Biochemist: The target is the CENP-V/GFA domain-containing protein from leotiomyceta, and the binder is an antibody Fv.
Target: MEGTCLCGAVTVTINDSELFSRPRGHLCHCLNCRKTASSAFGSNLAIESEKVTIKGAENMNVYADYDTTSGKCVRRHFCKTCGNPIQSIAEAYPGKTILKMGIFEKVMTPEWESFVKDRHPWISGLEGAVQFKAESGGEKV
Starting heavy and light chains: VH: EVQLVESGGGLVQPGGSLRLSCAASGFIFRKSVMTWVRQAPGKGLEWVSVINLKGRTYYADSVKGRFTISRHNSKNTLFLQMNSLRAEDTAVYYCARKHNSIDPGVWGQGTTVTVSS VL: DIQMTQSPSSLSASVGDRVTITCRASQSIDDGLNWYQQKPGKAPKLLIFAAYVLETGAPSRFSGSGSGTDFTLTISSLQPEDFATYYCQQDFRSGKITFGQGTKLEIK

Structure prediction before any mutation:
Amino acid sequence: MEGTCLCGAVTVTINDSELFSRPRGHLCHCLNCRKTASSAFGSNLAIESEKVTIKGAENMNVYADYDTTSGKCVRRHFCKTCGNPIQSIAEAYPGKTILKMGIFEKVMTPEWESFVKDRHPWISGLEGAVQFKAESGGEKV
Amino acid sequence: EVQLVESGGGLVQPGGSLRLSCAASGFIFRKSVMTWVRQAPGKGLEWVSVINLKGRTYYADSVKGRFTISRHNSKNTLFLQMNSLRAEDTAVYYCARKHNSIDPGVWGQGTTVTVSS
Amino acid sequence: DIQMTQSPSSLSASVGDRVTITCRASQSIDDGLNWYQQKPGKAPKLLIFAAYVLETGAPSRFSGSGSGTDFTLTISSLQPEDFATYYCQQDFRSGKITFGQGTKLEIK
């Protein structure tokens, strides 16, 4: 499955034959994901970096975000021409990339939501998705 | 323009103390991760300590318990208090901000600490 | 702790040569590797951020590549001003920073 940034300078290919059969995608309601997506929430896929091929990586820039409670870094990659968010490399998820799914025409149904404590009150939880109060894999609601 | 200016280096005897200062300008100091790096004569770079924007501190094992990093955000100043100094602490000490891609990575000019009897 | 091993420790090359310096991490650091240039008597200068991002103002003949444990700094056509010591630095963990031992580049 292939996605491109707005200007076409960066192309991301997901090399996973089980992408739509295996639950992996999630929505994140934390403020940083809302800012990154410029949206009411982030739409993410946390996937092994070896399954992702990026064409035109030289057209990306990186913002190292240290402003977290734990001090753990998130390196946010975006197209330097059109500003489109592409991926985040998080210290908390070694060996994985967090793809910003807005660059893909098709997005698998998210399997969970994180930081639902920060969800806007006018947004309902996605039916069938696991609801985490904060971090993925933490306390459920 | 981003600037980091170290001061407070000098000659000190083993077991002595020294306080290094780093004056910062040209960036949002309170939002930055700040670090000290040293370089012994003829040797490579060695990380000493880091303080994050929340005030949490980390130290290299070689200095833990003897050195204290601190910051004064309203004065844009980073400090390194060095106690129980040893000959192996002899080095040029650099103040640096961890790079986040908004500004060029900037290091200070360094201040020299010499520990000898 | 994450150890960083550079290779070679020194090398000599001629102006115009393509030069490659490698850095290996003792465990995966994803893209969390920086490259610095240091000239004698000067503070280190950042060249490459996050394995591949060329720092603003750094010459385009410098490039970085790699991820995980194996990283490379390349100078496509060596210039006289590139005589320096080069350091890799892991920036993967928020609290601990590790430098490689350095690579001294001498111009013949």
Both the structures and the verdicts on binding here come from computation; no affinity has been measured. Numbering runs sequentially along each chain. The first round pairs heavy-chain Val33→Ile in CDR-H1 with light-chain Tyr52→Ala in CDR-L2. What happens?

Structural biologist: The pair is predicted to weaken binding severely, so the starting design remains the reference. There, heavy-chain Val33 rests against target Tyr66, while light-chain Tyr52 touches target Ala57 and His77 and hydrogen-bonds to His77. The changed version has no reliably modelled interface, so its new contacts can't be read. Alanine cannot replace tyrosine's ring or its hydrogen bond, which may contribute, but the two changes are not separated.

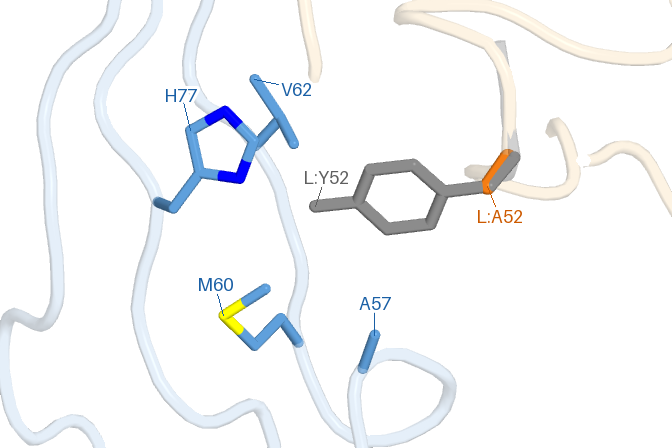
Light-chain Tyr52→Ala, with the old side chain in gray, the new one in orange and target residues Ala57, Met60, Val62 and His77 in blue. Throughout, dashed lines are the polar contacts of just the one model drawn; the discussion ignores those that don't recur across predictions.

Biochemist: Next come heavy-chain Ser101→Gly in CDR-H3 and light-chain Arg93→Ile in CDR-L3.

Structural biologist: Together they are predicted to boost binding, and this design becomes the reference. Heavy-chain Ser101 sat against target Tyr63; Gly101 makes only slight contact with target Asn61 and Val62. Light-chain residue 93 grazes target Glu91 before and after. Elsewhere, the heavy-chain Arg56 side chain gains a hydrogen bond to the backbone of target Ser70. These contacts don't clearly explain the gain, and neither change can claim it alone.

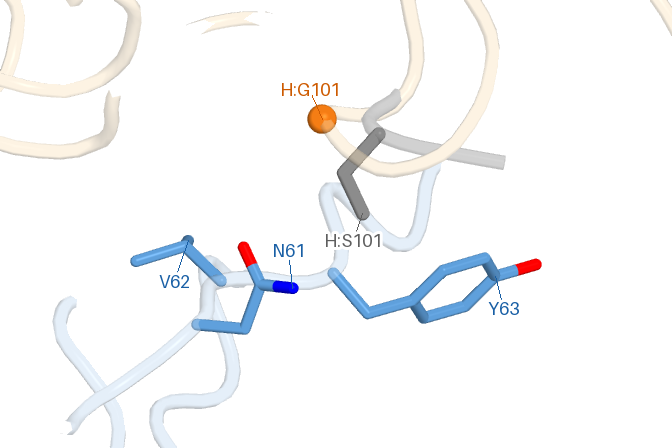
Heavy-chain Ser101→Gly beside target residues Asn61, Val62 and Tyr63.

Biochemist: This round joins heavy-chain Arg56→Ser in CDR-H2 to light-chain Asp30→Glu in CDR-L1.

Structural biologist: Predicted binding is essentially unchanged, so the reference stays. Ser56 loses arginine's hydrogen bond to the Ser70 backbone and has no lasting target contact. Light-chain Glu30 keeps Asp30's contact with target Ile89 and its hydrogen bond to the Gly95 backbone, then adds a hydrogen bond to target Ser49. Glutamate has the same charge and a longer reach, so its gain may offset the loss at position 56.

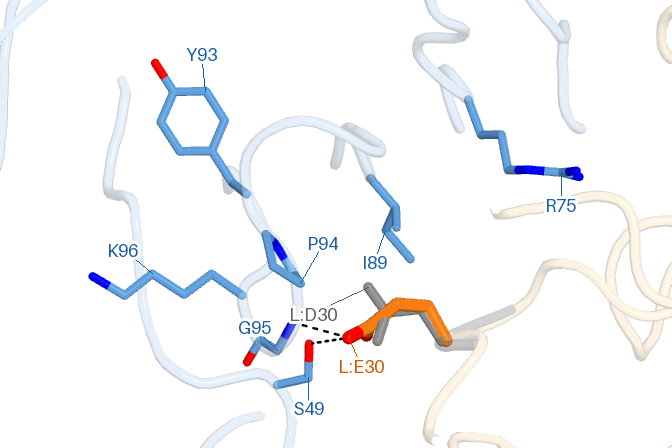
Light-chain Asp30→Glu with target residues Ser49, Arg75, Ile89, Tyr93, Pro94, Gly95 and Lys96.

Biochemist: Now a single change in CDR-H2: heavy-chain Leu53→Phe.

Structural biologist: It is predicted to leave binding about where it was, and the reference is kept. Leucine and phenylalanine both lie against target Tyr66 and Asp67. Both are nonpolar, which probably explains why the swap is tolerated.

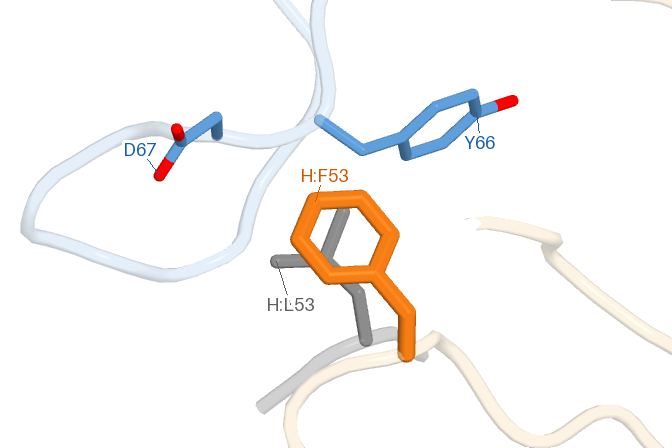
Heavy-chain Leu53→Phe next to target residues Tyr66 and Asp67.

Biochemist: Staying in CDR-H2, the next round makes heavy-chain Arg56→Tyr/Tyr58→Pro.

Structural biologist: This pair is predicted to strengthen binding and becomes the new reference. Arg56 gives up its hydrogen bond to the Ser70 backbone, and Tyr56 settles against target Lys72 instead. Position 58 has no steady target contact with either residue. Heavy-chain Asn52 and Lys54 also gain contact with target Gly71, and light-chain Ile93 now rests on target Glu91. An uncharged tyrosine may suit the neighborhood of Lys72 better than a positive arginine, though the benefit belongs to the pair.

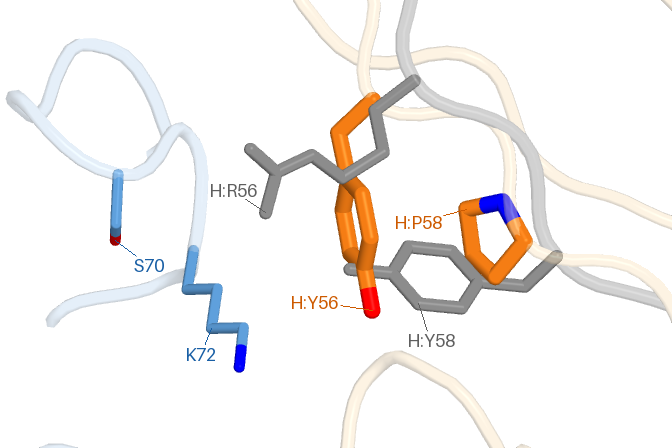
Heavy-chain Arg56→Tyr and Tyr58→Pro, with target residues Ser70 and Lys72.

Biochemist: Then heavy-chain Leu53→Ser in CDR-H2 is combined with light-chain Asp31→His in CDR-L1.

Structural biologist: Binding is predicted to weaken drastically, and the reference stands. Ser53 exchanges leucine's contact with target Asp67 for hydrogen bonds to that residue. On the light chain, Asp31 had a salt bridge with target Arg75, a hydrogen bond to His77 and contact with Ile89; His31 holds none of these. Losing a negative charge opposite Arg75 is a likely part of the damage, but Leu53→Ser may share the blame.

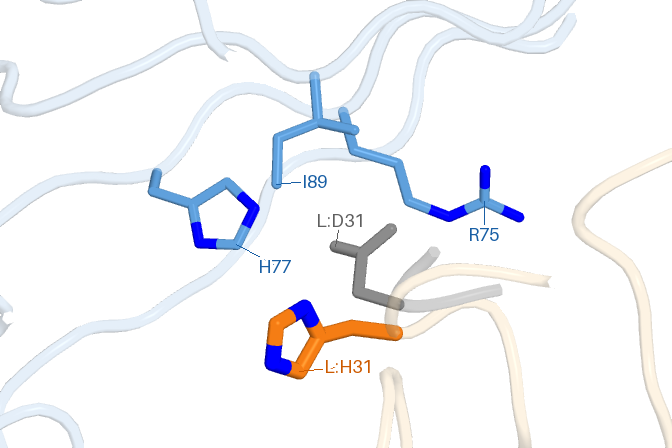
Light-chain Asp31→His near target residues Arg75, His77 and Ile89.

Biochemist: The neighboring CDR-L1 position is tested alone: light-chain Gly32→Ile.

Structural biologist: This change is predicted to diminish binding, so it is not carried forward. Gly32 only brushes target Arg75, whereas Ile32 lies firmly against it. Meanwhile light-chain Asp31 loses its salt bridge with Arg75, and Asp30 loses its hydrogen bond to the Gly95 backbone. Light-chain Asp91 forms a new salt bridge with Arg75, evidently without full compensation. The larger isoleucine probably disturbs the two aspartates beside it.

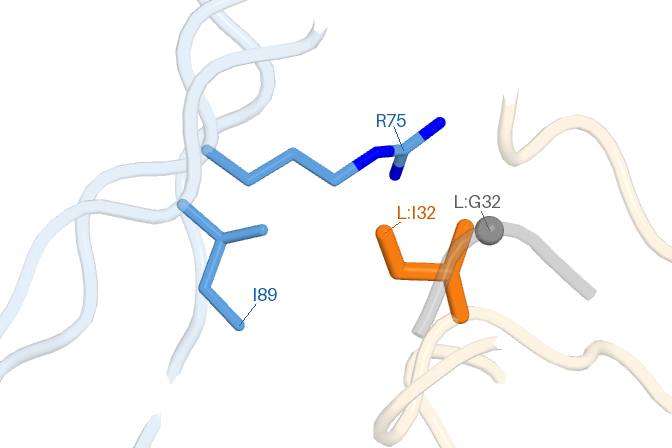
Light-chain Gly32→Ile with target residues Arg75 and Ile89.

Biochemist: Over to CDR-H3, with heavy-chain His99→Arg by itself.

Structural biologist: The change is predicted to strengthen binding, and it enters the reference. His99 has only faint contact with target Ala64. Arg99 hydrogen-bonds to target Asn61 and to the backbone of Val62. Arginine's longer, polar side chain plausibly makes those bonds possible.

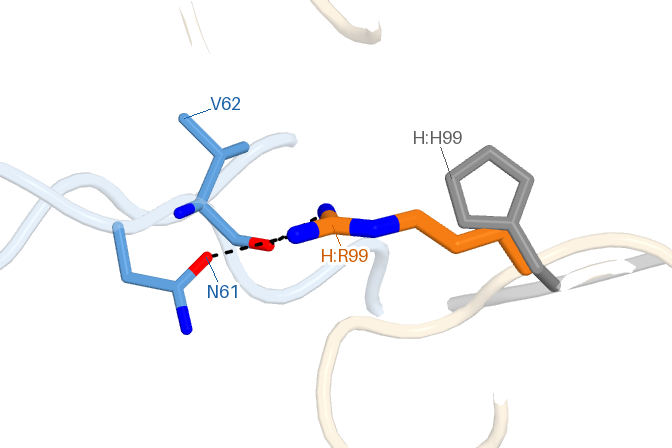
Heavy-chain His99→Arg beside target residues Asn61 and Val62.

Biochemist: Light-chain position 93 returns, this time as Ile93→Thr.

Structural biologist: Binding is predicted to diminish, leaving the reference as it was. Ile93 rests against target Glu91; Thr93 hardly reaches it. Contacts also disappear elsewhere: heavy-chain Asn52's hydrogen bond to the Gly71 backbone, heavy-chain Tyr56's contact with Lys72, and light-chain Phe92's contact with Ala90. Threonine's smaller, more polar side chain may simply cover less of this surface.

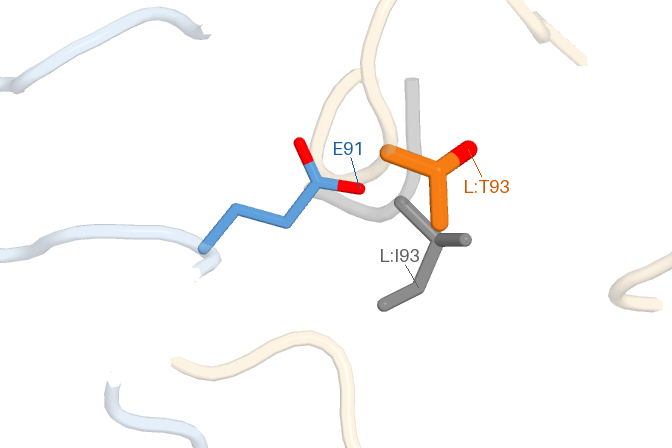
Light-chain Ile93→Thr at target residue Glu91.

Biochemist: What about heavy-chain Lys98→Arg/Arg99→His, both in CDR-H3?

Structural biologist: The combination is predicted to weaken binding by a wide margin, and the reference holds. Arg98 makes fuller contact with target Tyr66 than Lys98 did. His99, however, loses arginine's hydrogen bonds to Asn61 and the Val62 backbone, keeping only a bond from its own backbone to Tyr66. That loss fits the earlier gain from His99→Arg, but how much Lys98→Arg adds to the harm is unknown.

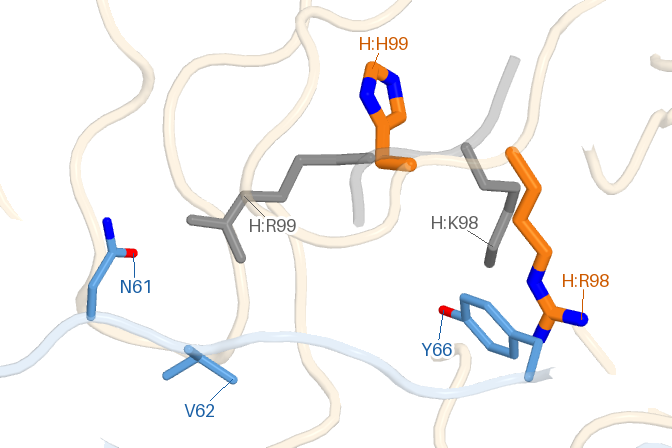
Heavy-chain Arg99→His and Lys98→Arg around target residues Asn61, Val62 and Tyr66.

Biochemist: The following round takes heavy-chain Lys54→Arg in CDR-H2 with light-chain Val53→Trp in CDR-L2.

Structural biologist: Here too a large loss of binding is predicted, and neither change is kept. Arg54 preserves lysine's salt bridge with target Asp67 but loses contact with Gly71. Trp53 keeps valine's contacts with Asn61 and Val62 and adds Met60. Yet heavy-chain Arg99 loses its hydrogen bonds to Asn61 and the Val62 backbone, and light-chain Asp31 loses its bond to His77. Bulky tryptophan may crowd Arg99 out of the area they share, though the pair leaves this unproven.

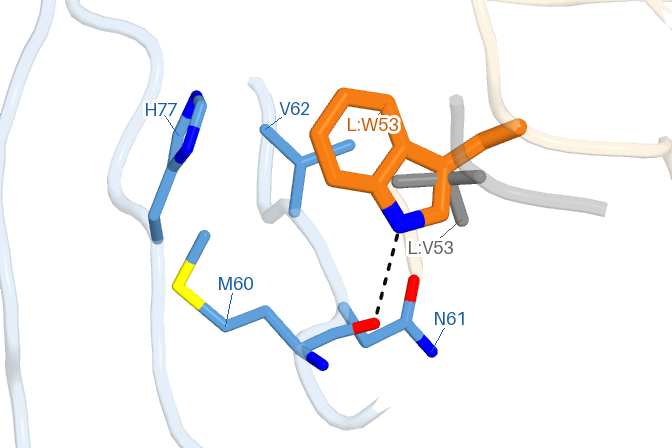
Light-chain Val53→Trp with target residues Met60, Asn61, Val62 and His77.

Biochemist: Back in CDR-H3, heavy-chain Asn100→Val is made alone.

Structural biologist: It is predicted to boost binding and becomes the reference. Asn100 touched target Tyr63 and shared a backbone-to-backbone hydrogen bond with Ala64. Val100 turns up against target Tyr66, while heavy-chain Gly101 takes over the backbone bond to Ala64. Heavy-chain Lys54 also gains a hydrogen bond to the Thr68 backbone. Nonpolar valine probably suits tyrosine's ring better than polar asparagine does.

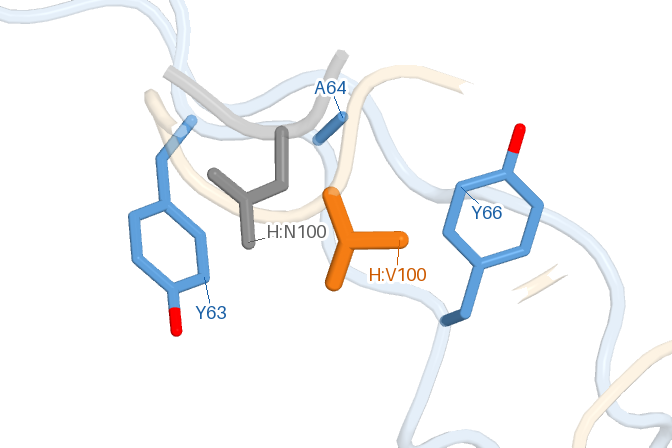
Heavy-chain Asn100→Val among target residues Tyr63, Ala64 and Tyr66.

Biochemist: Next, heavy-chain Ile102→Val in CDR-H3 accompanies light-chain Phe92→Gln in CDR-L3.

Structural biologist: The two are predicted to weaken binding, so the reference is unchanged. Val102 still touches target Tyr63 and Phe78, as isoleucine did. Gln92 gives up phenylalanine's contacts with target Ala90, Glu91 and Pro94 for a hydrogen bond to Arg75. Losing that broad nonpolar contact is the likelier cause, but the pairing leaves doubt.

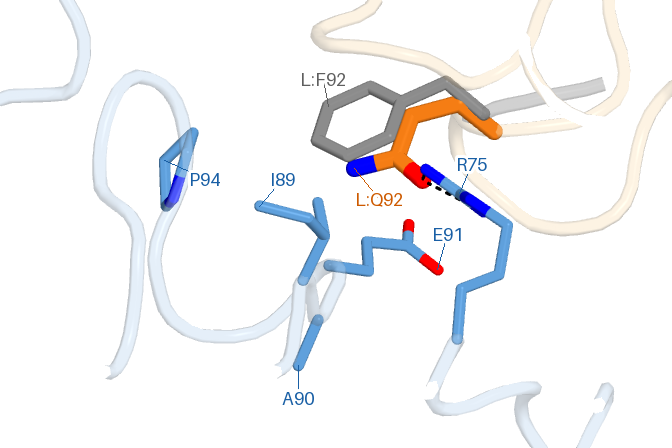
Light-chain Phe92→Gln with target residues Arg75, Ile89, Ala90, Glu91 and Pro94.

Biochemist: And light-chain Phe92→Gln together with heavy-chain Leu53→Ile in CDR-H2?

Structural biologist: That combination is also predicted to diminish binding, and the reference remains. Gln92 again swaps its three contacts for the Arg75 hydrogen bond. Ile53 has a weaker hold on target Tyr66 than Leu53, so either change could contribute. Still, Phe92→Gln is common to two losing pairs, which deepens suspicion of it.

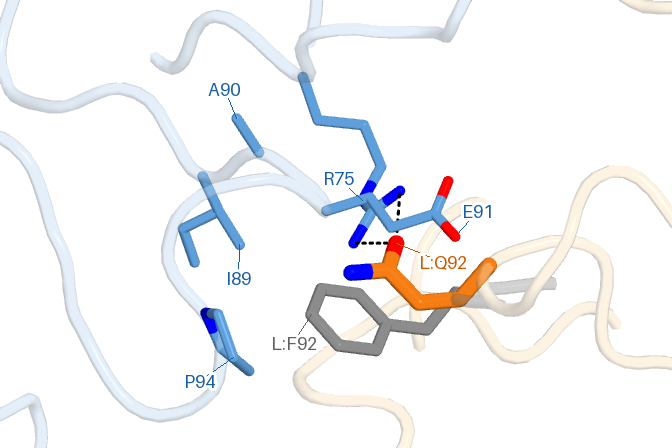
Light-chain Phe92→Gln, from the pair with heavy-chain Leu53→Ile, beside target residues Arg75, Ile89, Ala90, Glu91 and Pro94.

Biochemist: Which design finishes best overall?

Structural biologist: The one set by heavy-chain Asn100→Val, which is predicted to bind far better than the start. It carries heavy-chain Arg56→Tyr/Tyr58→Pro/His99→Arg/Asn100→Val/Ser101→Gly and light-chain Arg93→Ile.
Final heavy and light chains: VH: EVQLVESGGGLVQPGGSLRLSCAASGFIFRKSVMTWVRQAPGKGLEWVSVINLKGYTPYADSVKGRFTISRHNSKNTLFLQMNSLRAEDTAVYYCARKRVGIDPGVWGQGTTVTVSS VL: DIQMTQSPSSLSASVGDRVTITCRASQSIDDGLNWYQQKPGKAPKLLIFAAYVLETGAPSRFSGSGSGTDFTLTISSLQPEDFATYYCQQDFISGKITFGQGTKLEIK

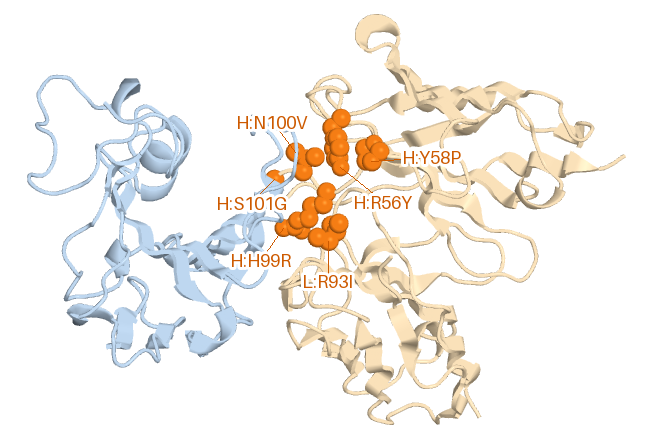
The whole final complex, with the target in pale blue, the binder in pale orange and side chains that differ from the start as orange spheres.

Biochemist: So what does this target want from a binder?

Structural biologist: The predictions favor a negative light-chain Asp31 facing target Arg75 and His77, with small Gly32 beside it; isoleucine at 32 costs the salt bridge. They favor a long, hydrogen-bonding arginine at heavy-chain 99 for Asn61 and the Val62 backbone. Around target Tyr66, nonpolar side chains suit heavy-chain positions 53 and 100: Leu53 tolerates phenylalanine, while serine and isoleucine appear only in losing pairs. Heavy-chain Lys54 complements negative Asp67, and Tyr56 lies against Lys72.

On the light chain, Ile93 is favored over threonine beside Glu91, and Phe92 looks worth keeping for its contacts with Ala90, Glu91 and Pro94. Tyr52 and Val53 also look worth keeping, though their replacements were tested only in pairs. Above all, the predictions caution against removing Asp31's charge, shortening Arg99, or adding bulk that may disturb neighboring contacts.